# Editing an antibody Fv against the Ras-associating domain of RASSF9

The target was the Ras-associating domain of human Ras association domain-containing protein 9 (RASSF9).

Target sequence: EEKEIVVWVCQEEKLVCGLTKRTTSADVIQALLEEHEATFGEKRFLLGKPSDYCIIEKWRGSERVLPPLTRILKLWKAWGDEQPNMQFVLVKADA

Starting Fv, numbered sequentially along each chain: VH: QVQLVQSGAEVKKPGASVKVSCKAFGYTFTDYLMHWVRQAPGQGLEWVGWIDPGDGDTNYAQKFQGRVTMTRDTSISTAYMELSRLRSDDTAVYYCARYYSTPIGLDIWGQGTMVTVSS VL: DIQMTQSPSSVSASVGDRVTIACRASESIGRWLNWYQQRPGKAPQLLIYAADDLQSGVPSRFSGSGSGTDFTLTINSLQPEDFATYYCQQLYDYPLTFGGGTKLEIK

This is the structural model for those sequences.
Amino acid sequence: EEKEIVVWVCQEEKLVCGLTKRTTSADVIQALLEEHEATFGEKRFLLGKPSDYCIIEKWRGSERVLPPLTRILKLWKAWGDEQPNMQFVLVKADA
Amino acid sequence: QVQLVQSGAEVKKPGASVKVSCKAFGYTFTDYLMHWVRQAPGQGLEWVGWIDPGDGDTNYAQKFQGRVTMTRDTSISTAYMELSRLRSDDTAVYYCARYYSTPIGLDIWGQGTMVTVSS
Amino acid sequence: DIQMTQSPSSVSASVGDRVTIACRASESIGRWLNWYQQRPGKAPQLLIYAADDLQSGVPSRFSGSGSGTDFTLTINSLQPEDFATYYCQQLYDYPLTFGGGTKLEIK
């Protein structure tokens, strides 16, 4: 069964579809960067390799960095009633 | 009304296995992760792992990997934790606890099941 | 693994006292810190989540503060039912880990 989540990329909502219970944070990063490159080609502004990025959870200004192997739909389920009040955000991992 | 009711105390020999049950009341069992936490006599709390009753998925603390198995029976809203190759230092009270939501975490706990491992 | 260190390990106090318990994480956990109360012979009960949010039904004499690595639980005007052991617990990363506990005893 396939599900979807929203990830913020450079202050823009991106709907990530086709997720399964085995989909990891790293898989989502890969998909976002591939879609970005397919859209912009040589004009792309998300530079570097997927390992340079991470996804963070944001809630009330607090952030948590997701390890690459995090099963993201399981994490989403765990947010339960707070799902509307949190965001997943793609960020460059070095800072 | 929401509560978790666990099976009774167990006394085991080293090398045996124990299976503790946790029955959920008053909420939709499959909507929430079920965590297991243990507490040796006079000691602090130690996380064992969780099971997702909806699909049977699990996550175990590395210390217990290979010795713990978490299962559930959704028809009777019951989670199980089985610990094998018991040692004397597995003597503890074992708690089930519902994970309500991030950021709240473990909001409802069972009453605990004492497991004593002695020769 | 994220280590959680509580201090003091025990404290003696009287009804009406103010008690402060400290918890330190081995790395930054943001606000992902819970506090539990465990009365003798009972299961733990959630008191505070996200460092400073009171769980429903918890009296206002309990408060939490802190972020990052240093956290504090404060009990104002201690009541007889507050004599228990208190645990902090990080909810930042697996494995979930607890502090060693602080036993609050009647003086």
């Amino acid at each position: 069964e396939e599900k979807e989540i929203v990830v913020w990329v450079c202050q823009e909502e991106k709907l990530v579809c086709g997720l399964t219970k085995r989909t990891t944070s790293a898989d989502v990063i890969q998909a976002l960067l591939e879609e970005h490159e397919a859209t912009f080609g040589e004009k792309r502004f998300l530079l570097g390799k997927p390992s340079d990025y991470c996804i963070i959870e944001k809630w009330r200004g607090s952030e948590r960095v997701l390890p690459p192997l995090t099963r993201i739909l399981k994490l989403w389920k765990a947010w339960g009633d707070e799902q509307p009040n949190m965001q997943f955000v793609l960020v460059k991992a070095d800072a | 009304q929401v509560q978790l009711v666990q099976s009774g105390a167990e006394v085991k020999k080293p090398g045996a296995s124990v299976k503790v049950s946790c029955k959920a009341f008053g909420y939709t069992f499959t909507d929430y992760l079920m965590h297991w936490v243990r507490q040796a006599p006079g000691q602090g709390l130690e996380w064992v792992g969780w099971i997702d009753p909806g699909d049977g998925d699990t996550n175990y603390a590395q210390k217990f990997q290979g010795r713990v198995t978490m299962t559930r029976d959704t028809s009777i809203s019951t989670a199980y934790m089985e610990l094998s190759r018991l040692r004397s230092d597995d003597t503890a009270v074992y708690y089930c606890a519902r994970y309500y939501s991030t950021p709240i975490g473990l909001d409802i706990w069972g009453q605990g099941t004492m497991v004593t491992v002695s020769s | 693994d994220i280590q959680m260190t509580q201090s003091p390990s025990s404290v003696s106090a009287s009804v009406g006292d103010r008690v402060t318990i400290a918890c330190r994480a081995s790395e930054s956990i943001g606000r992902w810190l819970n506090w539990y109360q465990q009365r003798p012979g009972k299961a733990p009960q959630l008191l505070i989540y996200a460092a400073d949010d009171l769980q429903s039904g918890v009296p206002s004499r309990f408060s939490g503060s802190g972020s990052g690595t240093d956290f504090t639980l404060t009990i104002n005007s201690l009541q007889p039912e507050d004599f228990a052991t208190y645990y902090c617990q990080q909810l930042y990363d697996y494995p979930l880990t607890f502090g060693g506990g602080t036993k609050l005893e009647i003086k």

All structures and effects on binding reported here were computational predictions, and none was measured.

## Heavy Y32E/P103M

Heavy Y32E/P103M was predicted to be a wash, and the starting Fv remained the working design. Glu32 lost the marginal contact of Tyr32 with target Lys77. The Fv adopted a different pose, with Met103 against target Val65 and Pro67, whereas Pro103 had rested on Trp59 and Glu82.

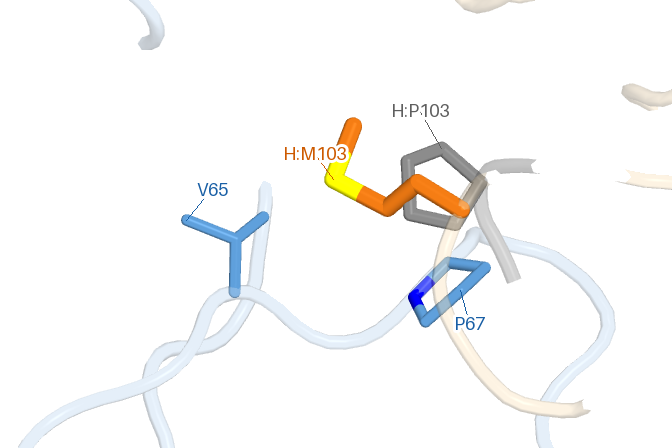
Heavy P103M near target Val65 and Pro67, with the old binder overlaid on the new pose (old side chain gray, new orange, target residues blue). The close-ups each come from a single predicted structure, whose polar contacts are dashed; the text goes by what most predictions agree on, which may be fewer bonds.

## Heavy S101M/light Y92D

If tested, heavy S101M/light Y92D would be expected to bind about as well as the working design. Met101 lay along target residues Trp79 to Glu82, where serine had made only faint contact. Light Asp92 kept the backbone hydrogen bond to target Arg64 but lost the tyrosine's packing there and its bond to the Val65 backbone. Gain and loss may have cancelled.

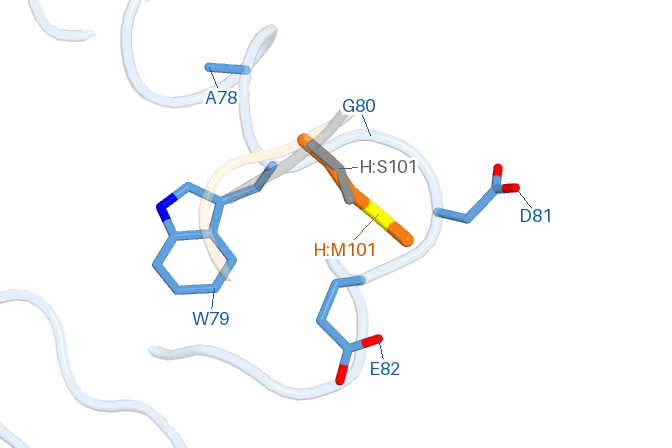
Heavy S101M beside target residues Ala78 to Glu82.

## Heavy T30D/light D53I

In the heavy T30D/light D53I variant, predicted recognition of the target was essentially unchanged. Heavy residue 30 bonded to target Lys77 through its backbone, which aspartate preserved. Light Ile53 gave up a salt bridge to target Arg60, perhaps offset by new bridges from heavy Asp57 to target Lys21 and light Asp93 to target Arg64.

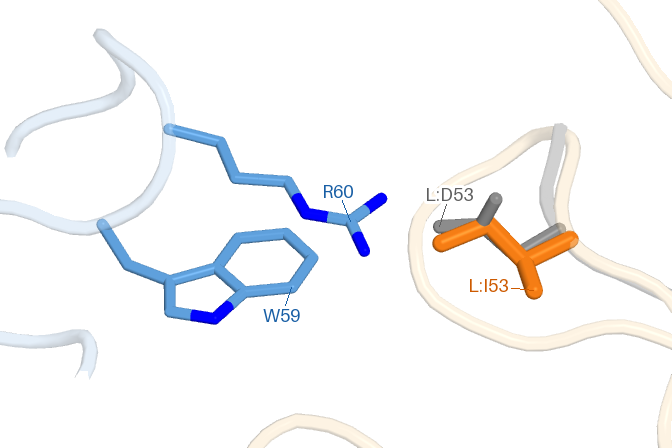
Light D53I with target Trp59 and Arg60.

## Heavy D52E/D57Y

Heavy D52E/D57Y was a probable impairment to modelled binding. Together, the two CDR-H2 aspartates had formed salt bridges with target Arg71, Lys74 and Lys77. In a changed pose, Glu52 paired with target Lys21, Arg22 and Arg71, while Tyr57 lay against Arg22. Short acidic side chains appeared better suited to holding the loop on the two helical lysines.

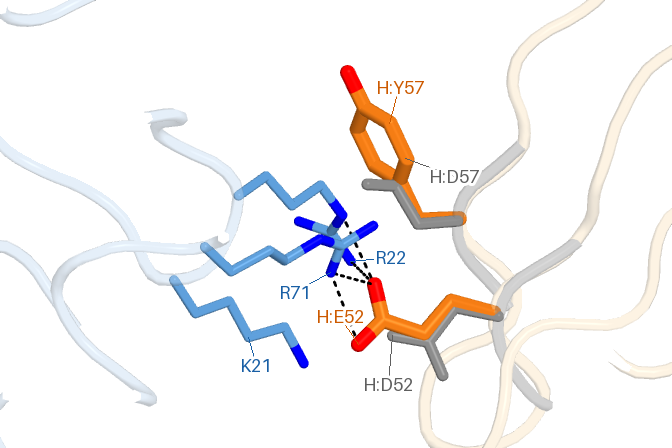
Heavy D52E/D57Y with target Lys21, Arg22 and Arg71, the old binder overlaid on the new pose.

## Heavy D52Y/T102F

Heavy D52Y/T102F would be expected to fall far behind the working design in a binding test. The Fv could not be placed reliably. Tyr52 removed the charge that had paired with target Lys74 and Lys77, and Phe102 put a bulky ring where threonine had met target Ala78 and Trp79. Either could have been responsible.

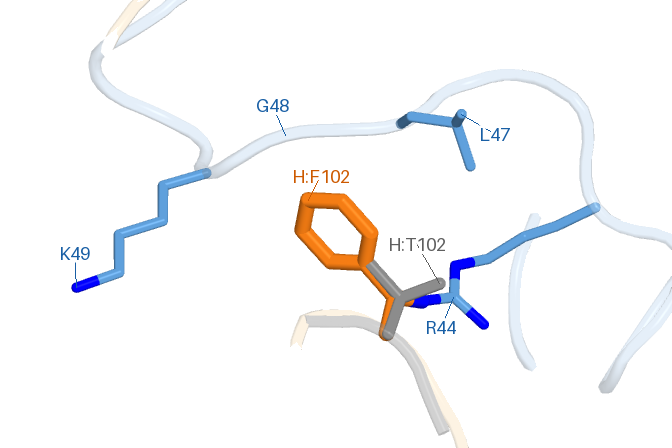
Heavy T102F with target Arg44, Leu47, Gly48 and Lys49, the old binder overlaid on the new pose.

## Heavy T102I/light R31S

With heavy T102I/light R31S, computed recognition was probably poorer. Ile102 retained the backbone bond to target Ala78 and packed against Leu75, Ala78 and Trp79. Light Ser31 removed a positive charge near target Arg60 and only grazed Ser62. Both changes looked favorable, so the contacts explained little, although heavy Asp52 stopped packing against target Lys74.

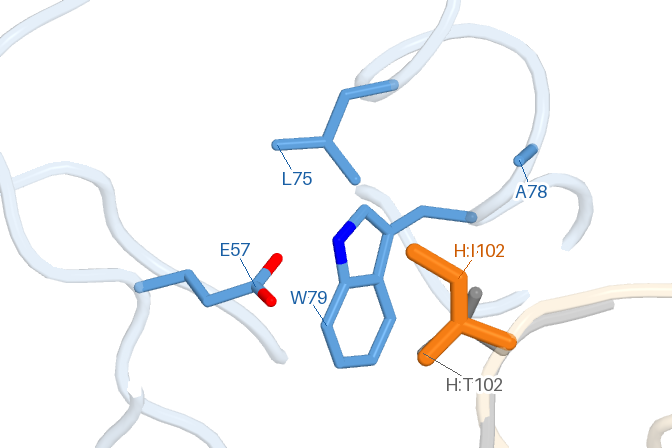
Heavy T102I among target Glu57, Leu75, Ala78 and Trp79.

## Heavy T30W/T102L

Heavy T30W/T102L was predicted to impair binding severely, and no dependable pose emerged. The threonines had made backbone hydrogen bonds to target Lys77 and Ala78, respectively. Larger hydrophobic side chains may have hindered that close approach to the helix, though neither edit was isolated.

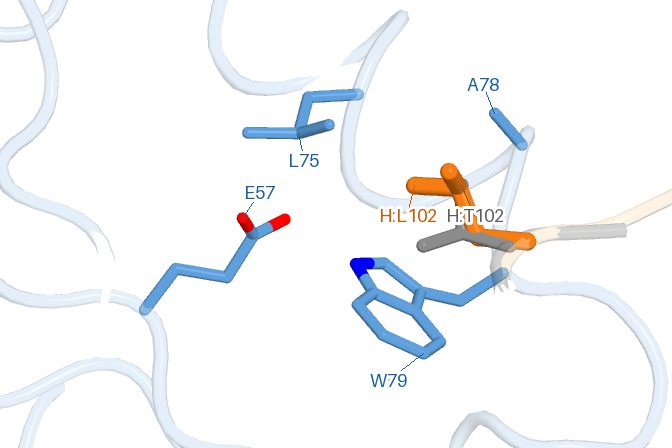
Heavy T102L with target Glu57, Leu75, Ala78 and Trp79.

## Heavy T30D/Y100R

A test of heavy T30D/Y100R would be expected to place it level with the working design. Asp30 again preserved the backbone bond to target Lys77. Arg100 replaced the tyrosine's hydrogen bond to target Asp81 with a salt bridge, apparently an even exchange.

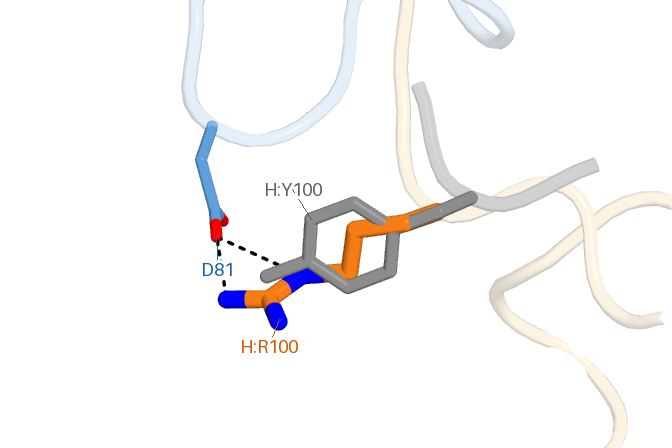
Heavy Y100R beside target Asp81.

## Heavy P103Y/light D93Y

In heavy P103Y/light D93Y, modelled recognition was intact but no better. Tyr103 added target Trp79 to the proline's contacts with Trp59 and Glu82. Light Tyr93 bonded to the target Val65 backbone and rested on Pro67, which aspartate had only brushed. However, heavy Thr30 and Asp52 lost their bonds to target Lys77, possibly offsetting these gains.

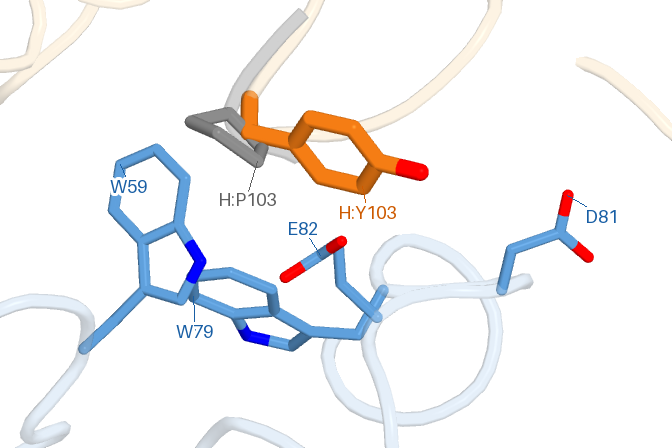
Heavy P103Y with target Trp59, Trp79, Asp81 and Glu82.

## Light Y92R/D93I

Light Y92R/D93I caused a large predicted impairment and left the pose uncertain. Tyr92 had held target Arg64 and the Val65 backbone, while Asp93 had scarcely reached Pro67. Adding a positive charge and removing a negative one near Arg64 plausibly made CDR-L3 a poor electrostatic match.

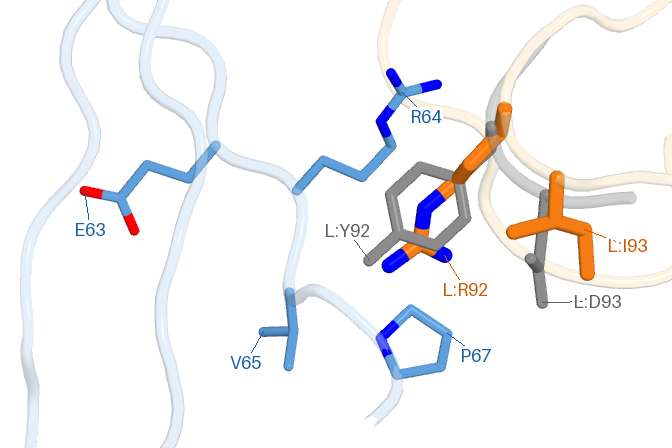
Light Y92R/D93I with target Glu63, Arg64, Val65 and Pro67.

## Heavy Y100K/light W32Y

If tested, heavy Y100K/light W32Y would probably trail the working design, according to the prediction. Lys100 lost the hydrogen bond to target Asp81 and, unlike arginine, formed no salt bridge. Light Tyr32 kept the tryptophan's contact with target Trp79 but traded packing against Arg64 for Trp59 and a hydrogen bond to Glu57. The two effects could not be separated.

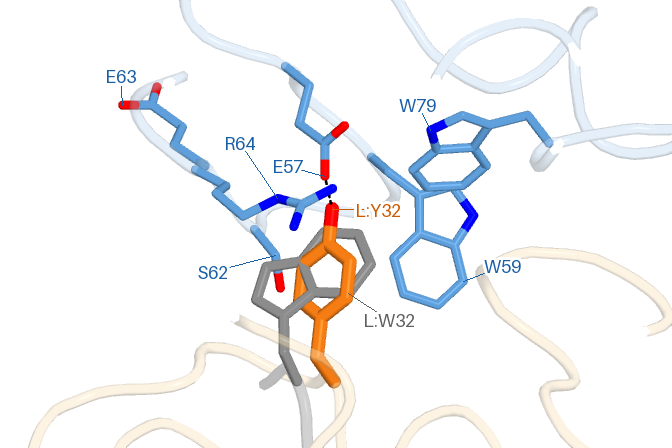
Light W32Y with target Glu57, Trp59, Ser62, Glu63, Arg64 and Trp79.

## Heavy G54D/S101I

In the heavy G54D/S101I variant, predicted recognition was probably weaker. Both positions had been peripheral; now Asp54 formed a salt bridge with target Lys77, and Ile101 leaned on Trp79. Heavy Thr30 and Asp52 lost their own bonds to that lysine, suggesting that the added acid competed for an occupied partner.

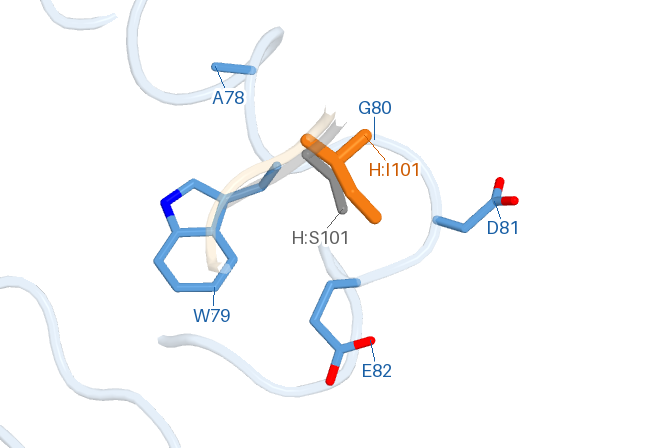
Heavy S101I beside target residues Ala78 to Glu82.

## Heavy D52Y/light L91V

Heavy D52Y/light L91V was computed to be a severe impairment, with no trustworthy pose. Light Leu91 had hardly contacted target Arg64, whereas heavy Asp52 had bridged target Lys74 and Lys77. This second large loss involving D52Y pointed to the aspartate's importance, although the edit was accompanied both times.

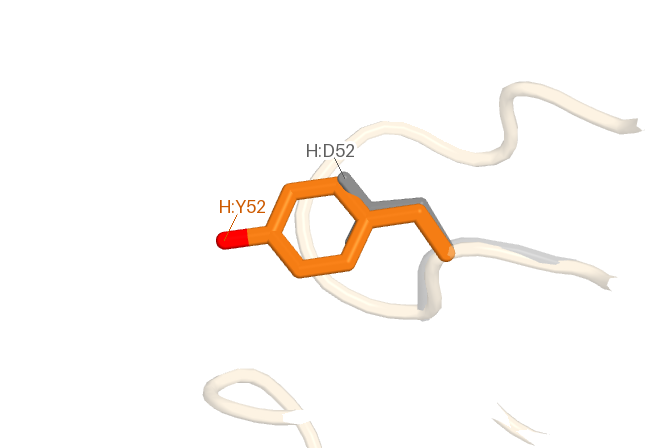
Heavy D52Y, the old binder overlaid on the new pose, with no target residue near enough to draw.

## Light R31S/Y92W

Light R31S/Y92W would be expected to bind less well than the working design. Trp92 preserved the contacts with target Arg64 but lost the bond to the Val65 backbone, presumably for want of the tyrosine hydroxyl. Ser31 again only skimmed target Ser62. Neither variant carrying R31S gave any sign that removing the like charge near target Arg60 helped.

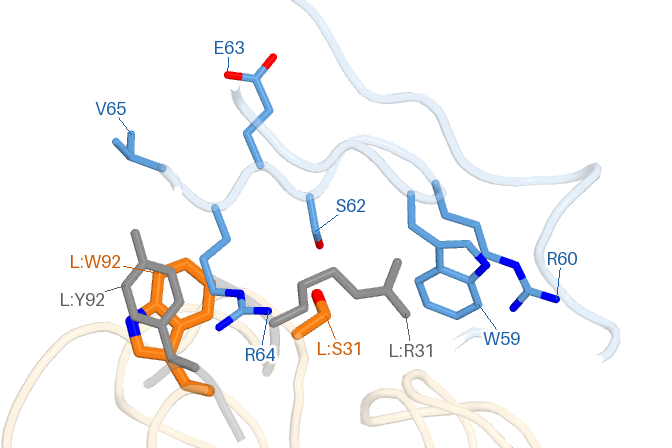
Light R31S/Y92W with target Trp59, Arg60 and Ser62 to Val65.

## Heavy T102K/P103L

With heavy T102K/P103L, computed recognition stayed about the same. Lys102 retained the backbone bond to target Ala78 and packing against Trp79, but brought its charge near Arg64. Leu103 met target Trp59 and Glu82 as proline had. Elsewhere, salt bridges formed to target Arg22 and Arg64, while bonds to Lys77 were lost. The working design was still the starting Fv.

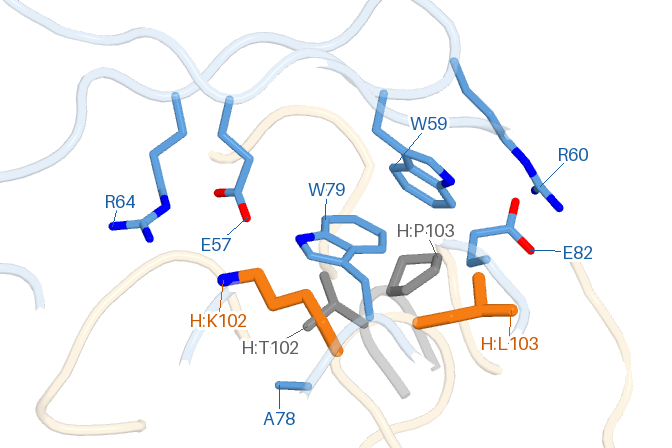
Heavy T102K/P103L with target Glu57, Trp59, Arg60, Arg64, Ala78, Trp79 and Glu82.

## Heavy T102K/light W32Y

Heavy T102K/light W32Y was a predicted improvement, and both edits entered the working design. Lys102 kept the threonine's contacts with target Ala78 and Trp79 despite the nearby Arg64. Light Tyr32 gave up packing against target Arg64, bonded to Glu57 and lay against Trp59, Ser62 and Trp79. Light Arg31, Tyr92 and Asp93 gained contacts with target Arg60, Glu63 and Arg64, respectively, although heavy-chain bonds to target Lys77 and Asp81 were lost.

Neither edit had brought a gain with its earlier partner. They may have complemented each other around target Glu57 and Trp79, or those partners may have masked a benefit.

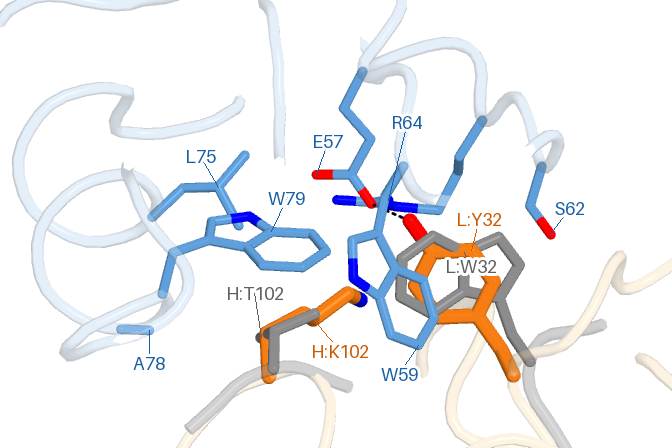
Heavy T102K/light W32Y with target Glu57, Trp59, Ser62, Arg64, Leu75, Ala78 and Trp79.

## Heavy D31S/L33F

If tested, heavy D31S/L33F would be expected to come out ahead of the working design, and both edits were carried forward. Neither original residue had contacted the target consistently. Phe33 packed against target Lys74 and Lys77, and Ser31 lightly touched Lys77. Heavy Asp52 recovered its salt bridge to that lysine, while heavy Thr58 and Tyr99 engaged target Arg71 and Ala78. The ring may have supported the lysines' aliphatic stems, positioning their charged tips for CDR-H2.

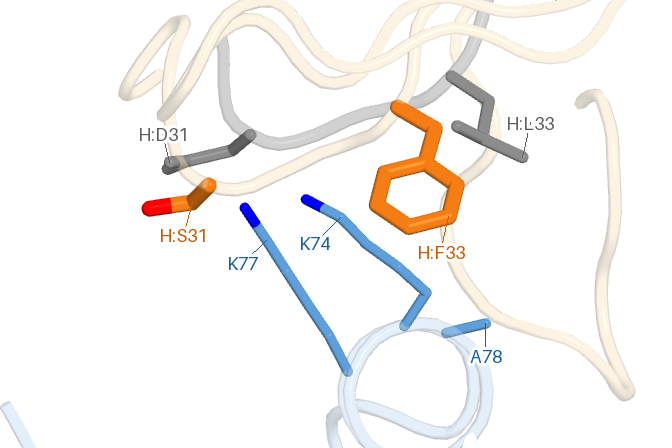
Heavy D31S/L33F with target Lys74, Lys77 and Ala78.

## Heavy D55Q/light D52Y

In heavy D55Q/light D52Y, modelled recognition was poorer, and neither edit was kept. Gln55 replaced a salt bridge to target Lys74 with hydrogen bonds to Glu1 and Lys74. Light Tyr52 lost the aspartate's bridge to target Arg60 and found no stable partner. Light Arg31 also left Arg60, and heavy Lys102 lost a bridge to target Glu57. Removing two acids facing basic residues was a plausible cause.

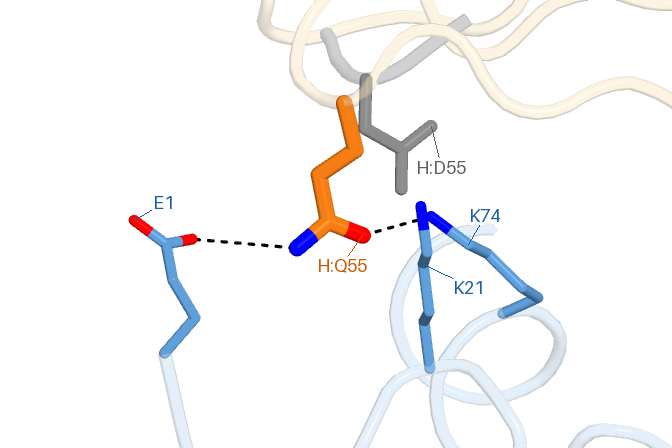
Heavy D55Q with target Glu1, Lys21 and Lys74.

## Heavy Y100V/P103D

Heavy Y100V/P103D was computed to improve binding and joined the working design. Val100 made no lasting contact, whereas Tyr100 in the preceding working design had bonded to target Asp81. Asp103 kept the proline's packing against target Trp59 and Glu82, lost Trp79, and placed a negative charge near Glu82. The bridge from heavy Lys102 to target Glu57 also disappeared. These contacts did not explain the gain.

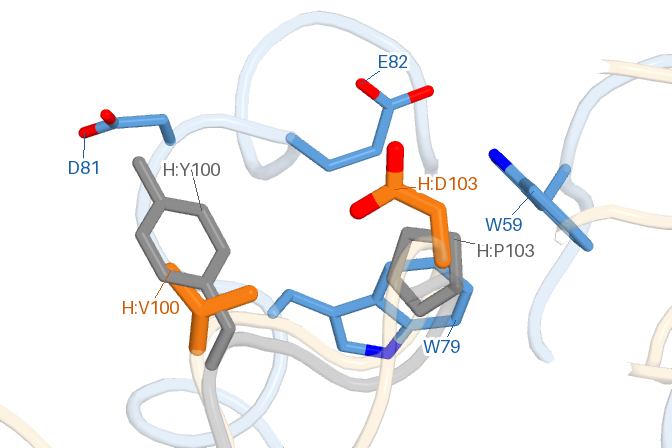
Heavy Y100V/P103D with target Trp59, Trp79, Asp81 and Glu82.

## Heavy D31S/L33F/Y100V/T102K/P103D with light W32Y

The best design combined these edits. It was predicted to bind far better than the starting Fv, and its interface was modelled with confidence.

Final sequence: VH: QVQLVQSGAEVKKPGASVKVSCKAFGYTFTSYFMHWVRQAPGQGLEWVGWIDPGDGDTNYAQKFQGRVTMTRDTSISTAYMELSRLRSDDTAVYYCARYVSKDIGLDIWGQGTMVTVSS VL: DIQMTQSPSSVSASVGDRVTIACRASESIGRYLNWYQQRPGKAPQLLIYAADDLQSGVPSRFSGSGSGTDFTLTINSLQPEDFATYYCQQLYDYPLTFGGGTKLEIK

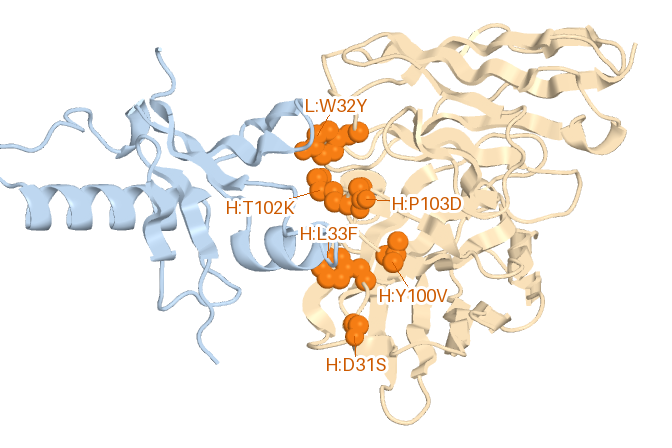
The whole final complex, with the target pale blue, the binder pale orange and side chains differing from the start as orange spheres.

On the target's basic patch of Arg71, Lys74 and Lys77, the predictions favored short acids at heavy 52, 55 and 57, with aromatic heavy Phe33 against target Lys77 and Ala78. Around target Trp59 and Trp79, they favored light Tyr32, bonded to target Glu57, together with heavy Lys102, which packed against target Leu75 and Trp79 and held Ala78 through its backbone. Target Arg64 was well served by tyrosine at light 92 and aspartate at light 93, although both positions tolerated some change. Heavy 103 accepted varied side chains, and every retained edit was supported only as part of a pair.

The predictions argued against removing the CDR-H2 acids, making CDR-L3 more positive, or introducing light Ser31. Variants with phenylalanine or leucine at heavy 102 were also disfavored, as probably was the one with isoleucine. Extra contacts often brought no predicted benefit when established ones were lost, and a nearby like charge was not in itself a reason to edit a residue.